Side-chain changes in an antibody Fv against a polyketide cyclase

The surface this antibody Fv covers on its target, a polyketide cyclase from Bacilli, is a largely hydrophobic stretch of strands with a helix alongside. Around it run loops bearing prolines and several polar or charged side chains. All the structures described here, and every gain, loss or tie in binding, are computational estimates rather than measurements.

Target sequence: MKFSFEVEAELTPQQIWPYYAEVNNWYKWEDDLQQISLDGQFKTGTVGKMTLAGQPPMNFTLTSVKDNEHFTDETTIPGVGTISFHHELKDLGTKTRIRHSIEFTPTDRKENVEDSRFLAGIFSDVPAAVFALIEAVR

Starting design: VH: QITLKESGPTLVKPTQTLTLTCTFSGFSFSTDFAVISWIRQPPGKALEWLASILFNDDKFNNPSLKSRLTVTKDTSKNQVVLTMTNMDPVDTATYYCARSKLDYFFPDPLDVWGQGTLVTVSS VL: DIQMTQSPSSLSTSVGDRVTITCRASQGVDILLAWYQQKPGKAPKLLIYAASKLESGVASRFSGSGSGTDFTFTISSLQPEDVATYFCQQSKDMQLTFGQGTKLEIK

Co-folded model of the target and the binder:
Amino acid sequence: MKFSFEVEAELTPQQIWPYYAEVNNWYKWEDDLQQISLDGQFKTGTVGKMTLAGQPPMNFTLTSVKDNEHFTDETTIPGVGTISFHHELKDLGTKTRIRHSIEFTPTDRKENVEDSRFLAGIFSDVPAAVFALIEAVR
Amino acid sequence: QITLKESGPTLVKPTQTLTLTCTFSGFSFSTDFAVISWIRQPPGKALEWLASILFNDDKFNNPSLKSRLTVTKDTSKNQVVLTMTNMDPVDTATYYCARSKLDYFFPDPLDVWGQGTLVTVSS
Amino acid sequence: DIQMTQSPSSLSTSVGDRVTITCRASQGVDILLAWYQQKPGKAPKLLIYAASKLESGVASRFSGSGSGTDFTFTISSLQPEDVATYFCQQSKDMQLTFGQGTKLEIK
Repeated sequence: MKFSFEVEAELTPQQIWPYYAEVNNWYKWEDDLQQISLDGQFKTGTVGKMTLAGQPPMNFTLTSVKDNEHFTDETTIPGVGTISFHHELKDLGTKTRIRHSIEFTPTDRKENVEDSRFLAGIFSDVPAAVFALIEAVR
Repeated sequence: QITLKESGPTLVKPTQTLTLTCTFSGFSFSTDFAVISWIRQPPGKALEWLASILFNDDKFNNPSLKSRLTVTKDTSKNQVVLTMTNMDPVDTATYYCARSKLDYFFPDPLDVWGQGTLVTVSS
Repeated sequence: DIQMTQSPSSLSTSVGDRVTITCRASQGVDILLAWYQQKPGKAPKLLIYAASKLESGVASRFSGSGSGTDFTFTISSLQPEDVATYFCQQSKDMQLTFGQGTKLEIK
């Protein structure tokens, strides 16, 4: 199951990318973020930590990074599954298409409708985060 | 009001299989992203976690007991069932079911407990 | 398997005294720690979760602190109704482990 939200904005990928690659800029578009750090540069394979409001600290891994094009961070819930957060930028000339997606992979079974309901709850914040990102870049 | 109640036999002979039912009310397994856990407490001893079942049918068993335990749910009856094979006198305990929720990436604590049922294993 | 070691195993003190109970995890559990009160013949009652957050309806004299491996539970001013056994519990990786308990009595 994959949920996606996309908009087109009059911004360049180069204008948006620093708000992904410099993780201290995530505070400007992730409403619930309380702490974040990376254990290295913003590259494929780097591990980070973040703390959301009301939650313990969690690890995430950058599983795919391509400058000015996309990145994916991934968090595992042990024994339950893995949630992938995809962020994509496509240069359309005068506009850029911004797409944020979440994807869930169960550990030992096929995905069911209850997984989808759970993931939809997590996804509910994504449209607001994309709009906050656009406003922060402007 | 949220309630949980354990039901099943109070006396079991060695080698028999124990089946306990947790009947709950006041919440929805799926819409509340509930987790039901089974915990036991031998007389005068510490609590021991046995197994958990999640709203999405993910299951977790205590590794030291995993071959003996089966947990299932019936959401239409608001029930969770624990089956424990090959009972022994050391398994004599009060058995509880308790609820938590999966909140994003982490389980909430066990905020509602049943009153427990004493199961005695003797010949 | 993450073991939880509670200290002390029993404690006898006076009404109005400050009570401190500690819990140590054999491995880091972040803040995934809860404290329960259990009175004789009763099921455990949740007091503190996420190491330091007070459960709704629980008296403000109860508090918790710590992260990683070392955790503390405090009763700021002991009341007669606080006579019980207290347990810590970790929940890292969806596996639950309880401390051995601390029996609290009034002398």

Numbering is sequential along each chain. Antibody residues carry H: for heavy or L: for light, and target residues have no prefix.

At the start, CDR-H3 lays H:F105 on the strands and H:F106 on P56 and M58. H:F33, H:F55 and H:L102 gather around F118 on the helix, while the polar part of CDR-H2 meets R109, N112 and D115. The light chain touches P56, P57 and P78. Each trial alters the best design so far, the incumbent, and is judged against it.

Carrying H:D58S, the binder is predicted to attach to the target more firmly. This CDR-H2 aspartate forms a salt bridge with R109, which serine replaces with a hydrogen bond. Nearby, H:L54 now meets V80 and H:N56 meets E114, so the smaller residue may let the loop settle closer. The serine is carried forward.

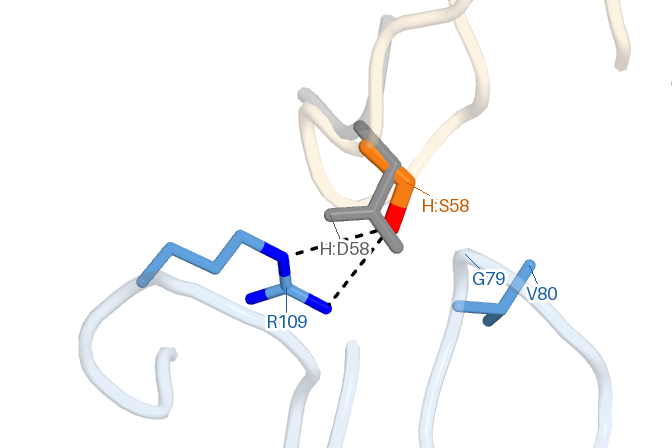
H:D58S beside G79, V80 and R109, with the old side chain gray, the new one orange and target residues blue. Throughout, dashed lines are the polar contacts of just the one model drawn; the text goes by what most predictions agree on, which may be fewer bonds.

What H:S58Q does, basically, is reduce predicted binding. Glutamine keeps the hydrogen bond to R109, lies against that residue and bonds to the G79 backbone. CDR-H3 gains contacts too, but H:F60 loses V80 and L:L32 loses P56. Fitting the longer side chain seems to cost more than it returns, and serine stays.

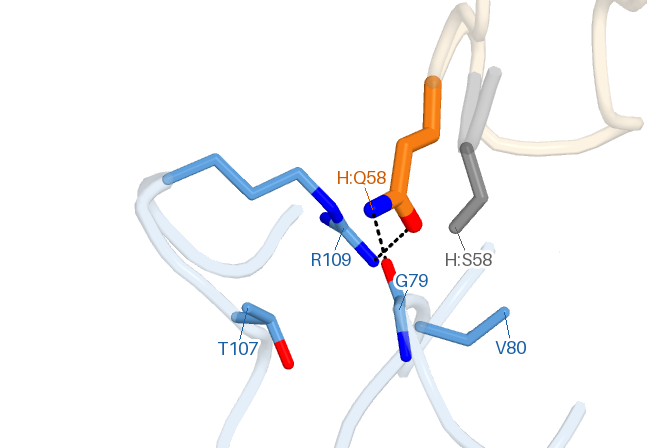
H:S58Q with G79, V80, T107 and R109.

Under H:F106V, modelled binding is worse. The CDR-H3 phenylalanine spans P56 and M58, whereas valine reaches only P56. Losing the ring against the methionine is the likely cost, despite a new contact between H:Y104 and Q55. The incumbent stands.

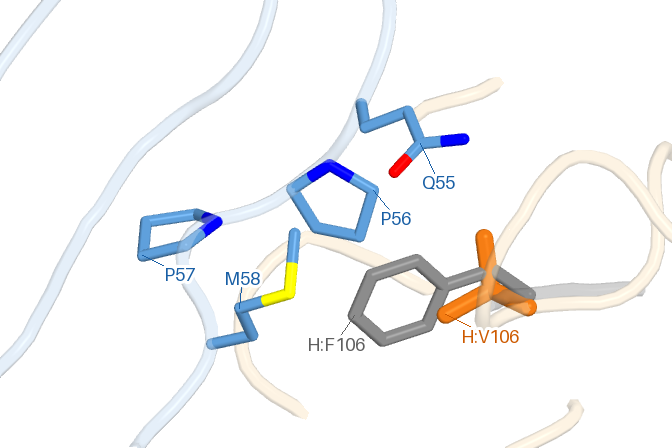
H:F106V beside Q55, P56, P57 and M58.

The H:F105H variant is assessed next, and its computed binding is about on par with the incumbent's. Histidine retains M58, T75 and I77, gives up I83 and F85, and adds a hydrogen bond to T75. Its neighbour H:Y104 picks up L52, Q55 and M58. These gains plausibly offset the lost hydrophobic contact, but with no clear advantage, phenylalanine remains.

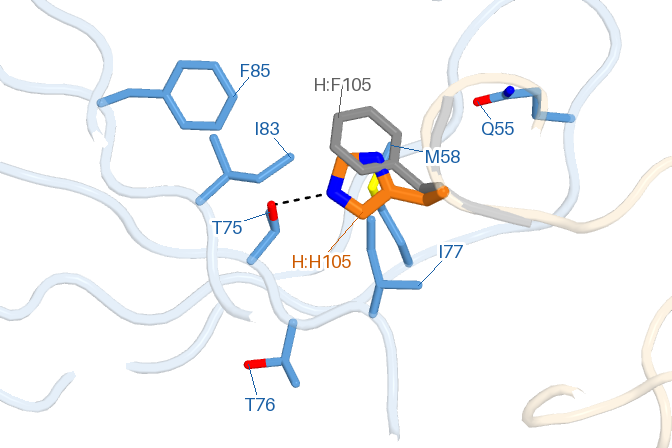
H:F105H among M58, T75, I77, I83 and F85.

The H:Y104R mutant is expected to bind more avidly than the incumbent. The tyrosine, hydrogen-bonded to D125 in the starting model, only grazes Q55, I77, F118 and D125 in the incumbent. Arginine forms a salt bridge with D32, bonds to the A53 backbone and rests against Q55. A long, positive side chain appears well matched to these loops, and this variant becomes the incumbent.

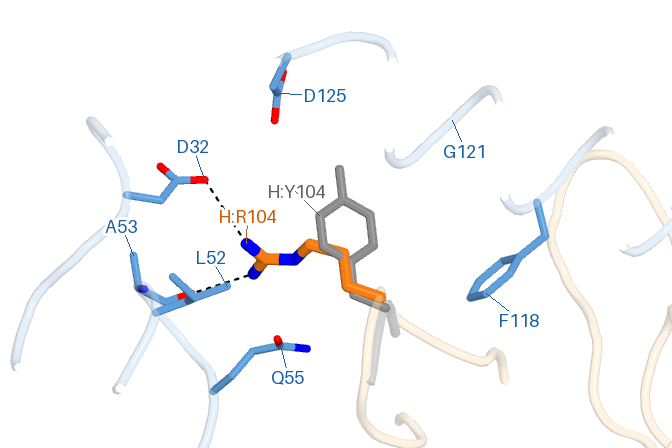
H:Y104R with D32, A53, Q55, F118 and D125.

Should H:R104I be adopted, the target is predicted to be held more weakly. Isoleucine finds a hydrophobic partner in I122 but loses D32, A53 and Q55. That packing is apparently a poor exchange for the polar interactions, so arginine is kept.

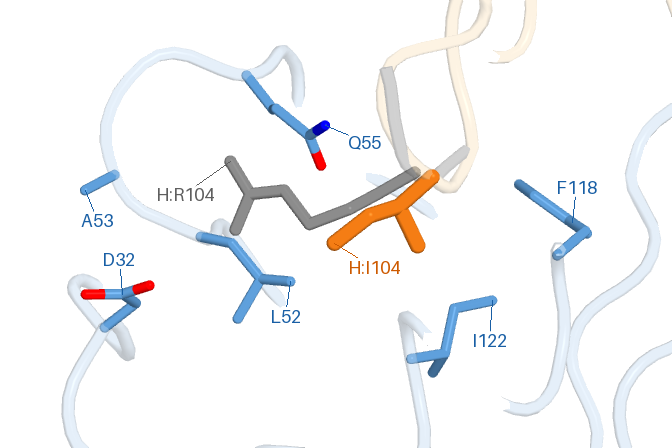
H:R104I with D32, A53, Q55 and I122.

Carrying H:N56D, the binder is expected to attach less firmly. In CDR-H2, the asparagine hydrogen-bonds to D115 and, through its backbone, to R109 and N112. Aspartate keeps the N112 bond and gains a salt bridge with R109, but puts a negative charge beside D115. Replacing a hydrogen-bond donor with a repelling charge probably outweighs the bridge, and the change is dropped.

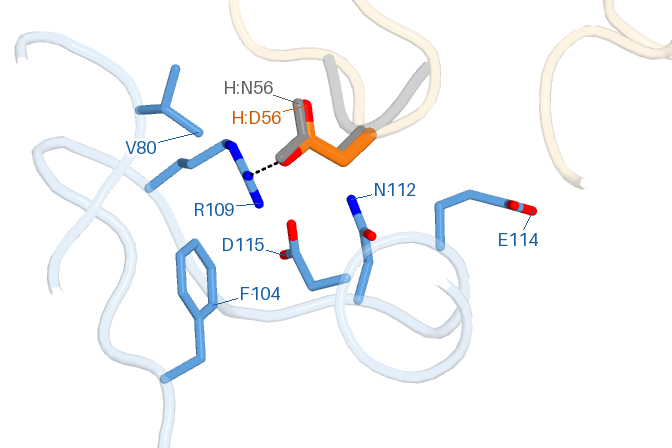
H:N56D among R109, N112, E114 and D115.

What H:R104G does is cut predicted binding sharply. Glycine merely brushes Q55 and F118, the links to D32 and A53 vanish, and H:F105 loses a contact it has with L52 in the incumbent. Besides removing the charge, glycine may loosen CDR-H3, which would explain a heavier penalty than isoleucine's. Arginine stays.

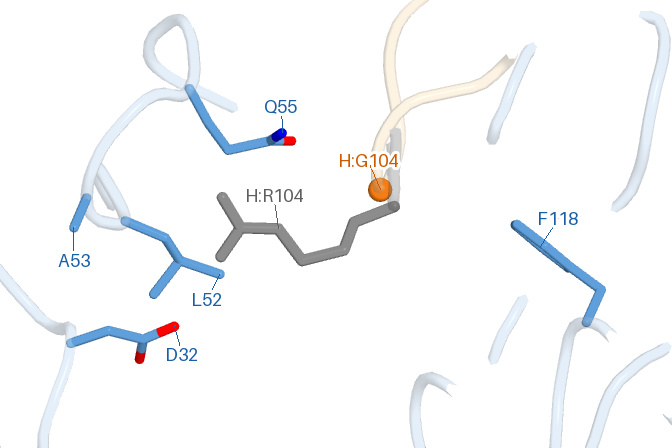
H:R104G with D32, L52, A53, Q55 and F118.

Under H:L102G, computed binding is far worse. The leucine sits against F118 on the helix. The glycine variant cannot be placed reliably on the target, so there are no new contacts to interpret. Lost hydrophobic packing and a floppier CDR-H3 are both plausible causes, and leucine is retained.

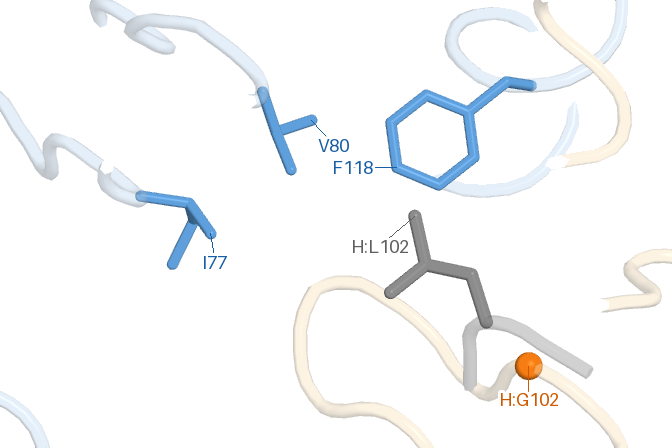
H:L102G with I77, V80 and F118.

Next comes H:F33M/H:F55Y, whose predicted binding is much weaker than the incumbent's. In CDR-H1, methionine keeps F118 but loses the phenylalanine's contact with R117. In CDR-H2, tyrosine covers E114 and F118 as its predecessor does. Elsewhere, H:L54 leaves V80, H:R104 loses its bond to A53, and H:F105 leaves T75. The fit at the helix may therefore affect the wider interface, though neither change can be blamed alone. Both phenylalanines stay.

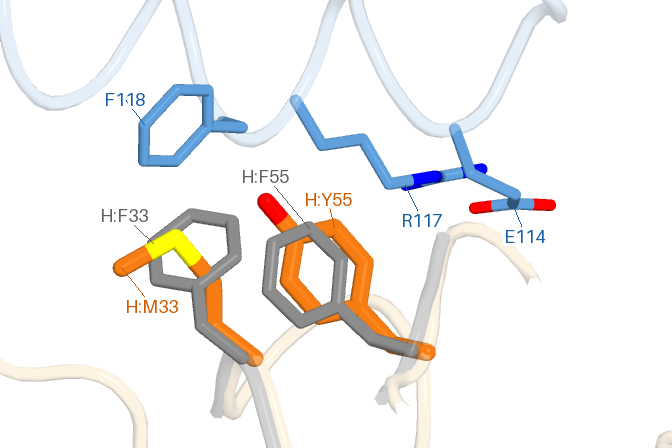
H:F33M/H:F55Y beside E114, R117 and F118.

The H:L54T mutant is expected to bind about as well as the incumbent. Leucine touches V80, while threonine makes no lasting contact with the target. That contact seems dispensable, perhaps because H:S58 and H:F60 also cover V80. The incumbent is unchanged.

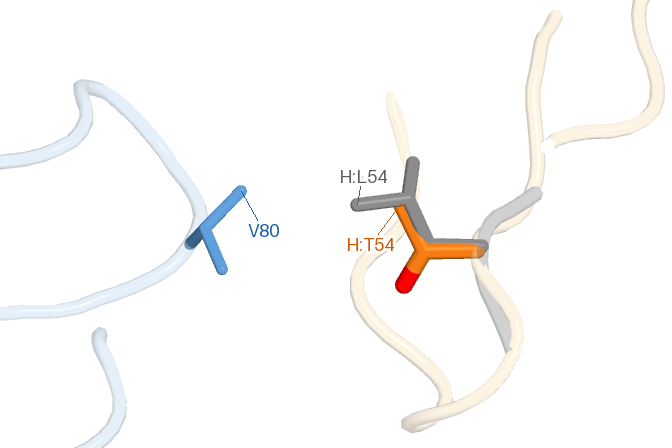
H:L54T near V80.

Should H:R104K be adopted, the modelled hold on the target is about equally tight. Lysine preserves the salt bridge with D32 without arginine's contacts to A53 and Q55. Taken with tyrosine, isoleucine and glycine, this suggests that a positive charge reaching D32 is what matters most here. Arginine remains in place.

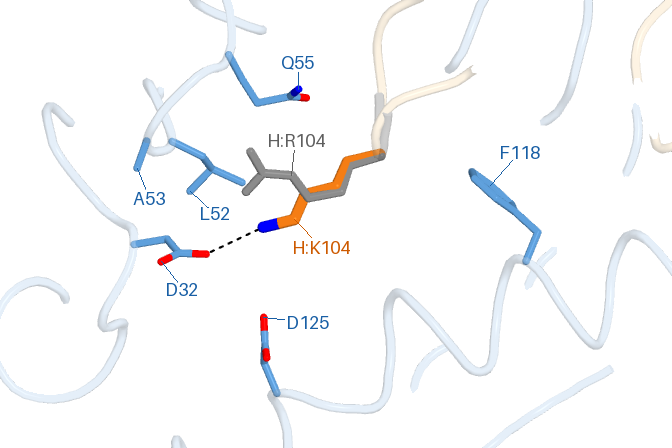
H:R104K with D32, A53 and Q55.

Carrying H:R104N/H:F105N, the binder is predicted to attach far less firmly. H:N104 abandons D32 for a hydrogen bond to K49 and a backbone-to-backbone bond with P57. H:N105 keeps only M58 of the ring's former partners, touching N59 and bonding to the backbones of N59 and T76.

The whole pose shifts: H:F33 moves from R117 to I77 and I83, H:K73 pairs with E114, and CDR-H2 loses packing against E114 and R109. The new bonds apparently cannot replace the charge and the ring together, although the two losses cannot be separated here. Neither change is kept.

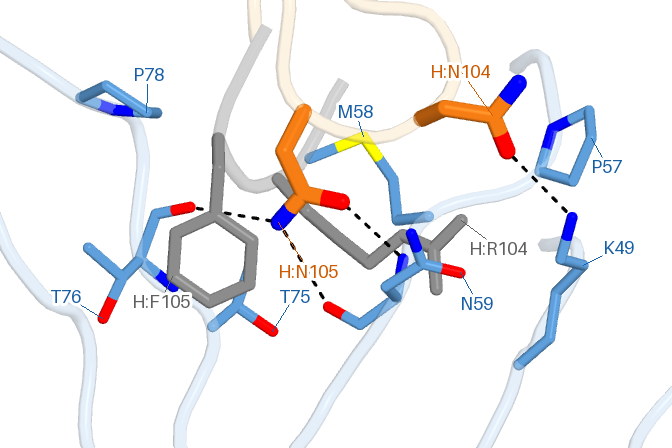
H:R104N/H:F105N with K49, P57, M58, N59 and T76, the old binder laid onto the new pose.

What H:S58L/H:F106H does is greatly reduce computed binding. Leucine still touches V80 but cannot make serine's hydrogen bond to R109. H:N56 also lets go of R109, and H:L54 of V80. Histidine keeps P56 and M58, trading the incumbent's contact with Q55 for a bond to the P57 backbone, while H:D103 gains Q55 and H:R104 gains I122. Disruption around R109 is a reasonable explanation, but the histidine may contribute too. The pair is set aside.

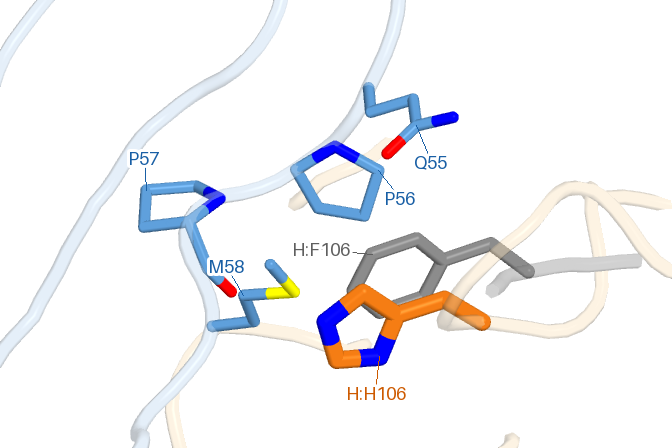
The H:F106H change with Q55, P56, P57 and M58.

Under H:F60I/H:P107L, predicted binding is better. Isoleucine in CDR-H2 keeps the phenylalanine's contact with G79 and loses V80. Neither proline nor leucine at H:107, in CDR-H3, touches the target steadily, and the contact gained is between L:M94 and I77. These contacts do not readily explain the improvement or show which change is responsible. Both are carried forward.

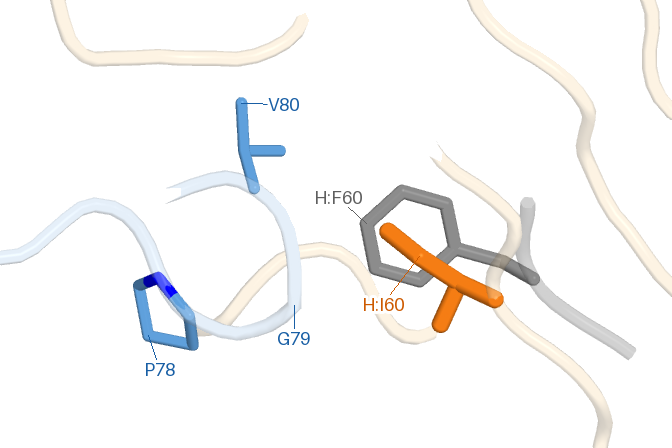
The H:F60I change beside P78, G79 and V80.

The best design of the series is thus H:D58S/H:F60I/H:Y104R/H:P107L. It is predicted to bind far better than the start, and its interface is modelled with confidence.

Final design: VH: QITLKESGPTLVKPTQTLTLTCTFSGFSFSTDFAVISWIRQPPGKALEWLASILFNDSKINNPSLKSRLTVTKDTSKNQVVLTMTNMDPVDTATYYCARSKLDRFFLDPLDVWGQGTLVTVSS VL: DIQMTQSPSSLSTSVGDRVTITCRASQGVDILLAWYQQKPGKAPKLLIYAASKLESGVASRFSGSGSGTDFTFTISSLQPEDVATYFCQQSKDMQLTFGQGTKLEIK

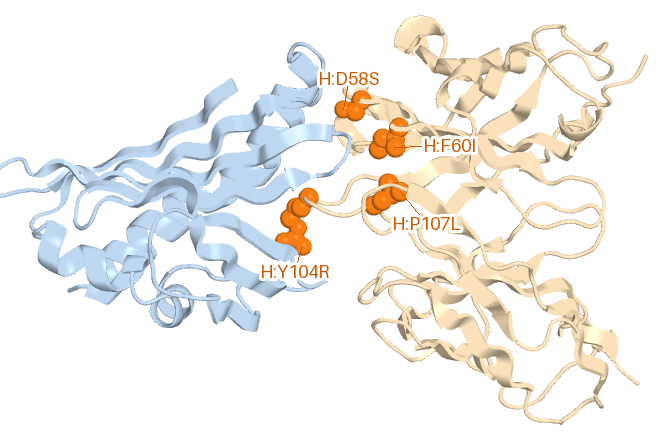
The final complex, with the target pale blue, the binder pale orange and side chains that differ from the start as orange spheres.

Against this target, the predictions favor a hydrophobic centre with well-matched polar edges. The centre needs a ring at H:105 over the strands, either phenylalanine or histidine, and does best with phenylalanine at H:106 across P56 and M58. On the helix, the favored set is H:F33, H:F55 and H:L102 around F118. At the edges, the models prefer arginine or lysine at H:104 for D32, asparagine at H:56 for D115, and a small hydrogen-bonding serine at H:58 for R109. H:I60 and H:L107 are favored as a pair, and H:54 tolerates threonine.

The predictions argue against glycine at H:102 or H:104, a negative charge beside D115, a longer side chain at H:58, and giving up the central packing and the D32 salt bridge for scattered hydrogen bonds.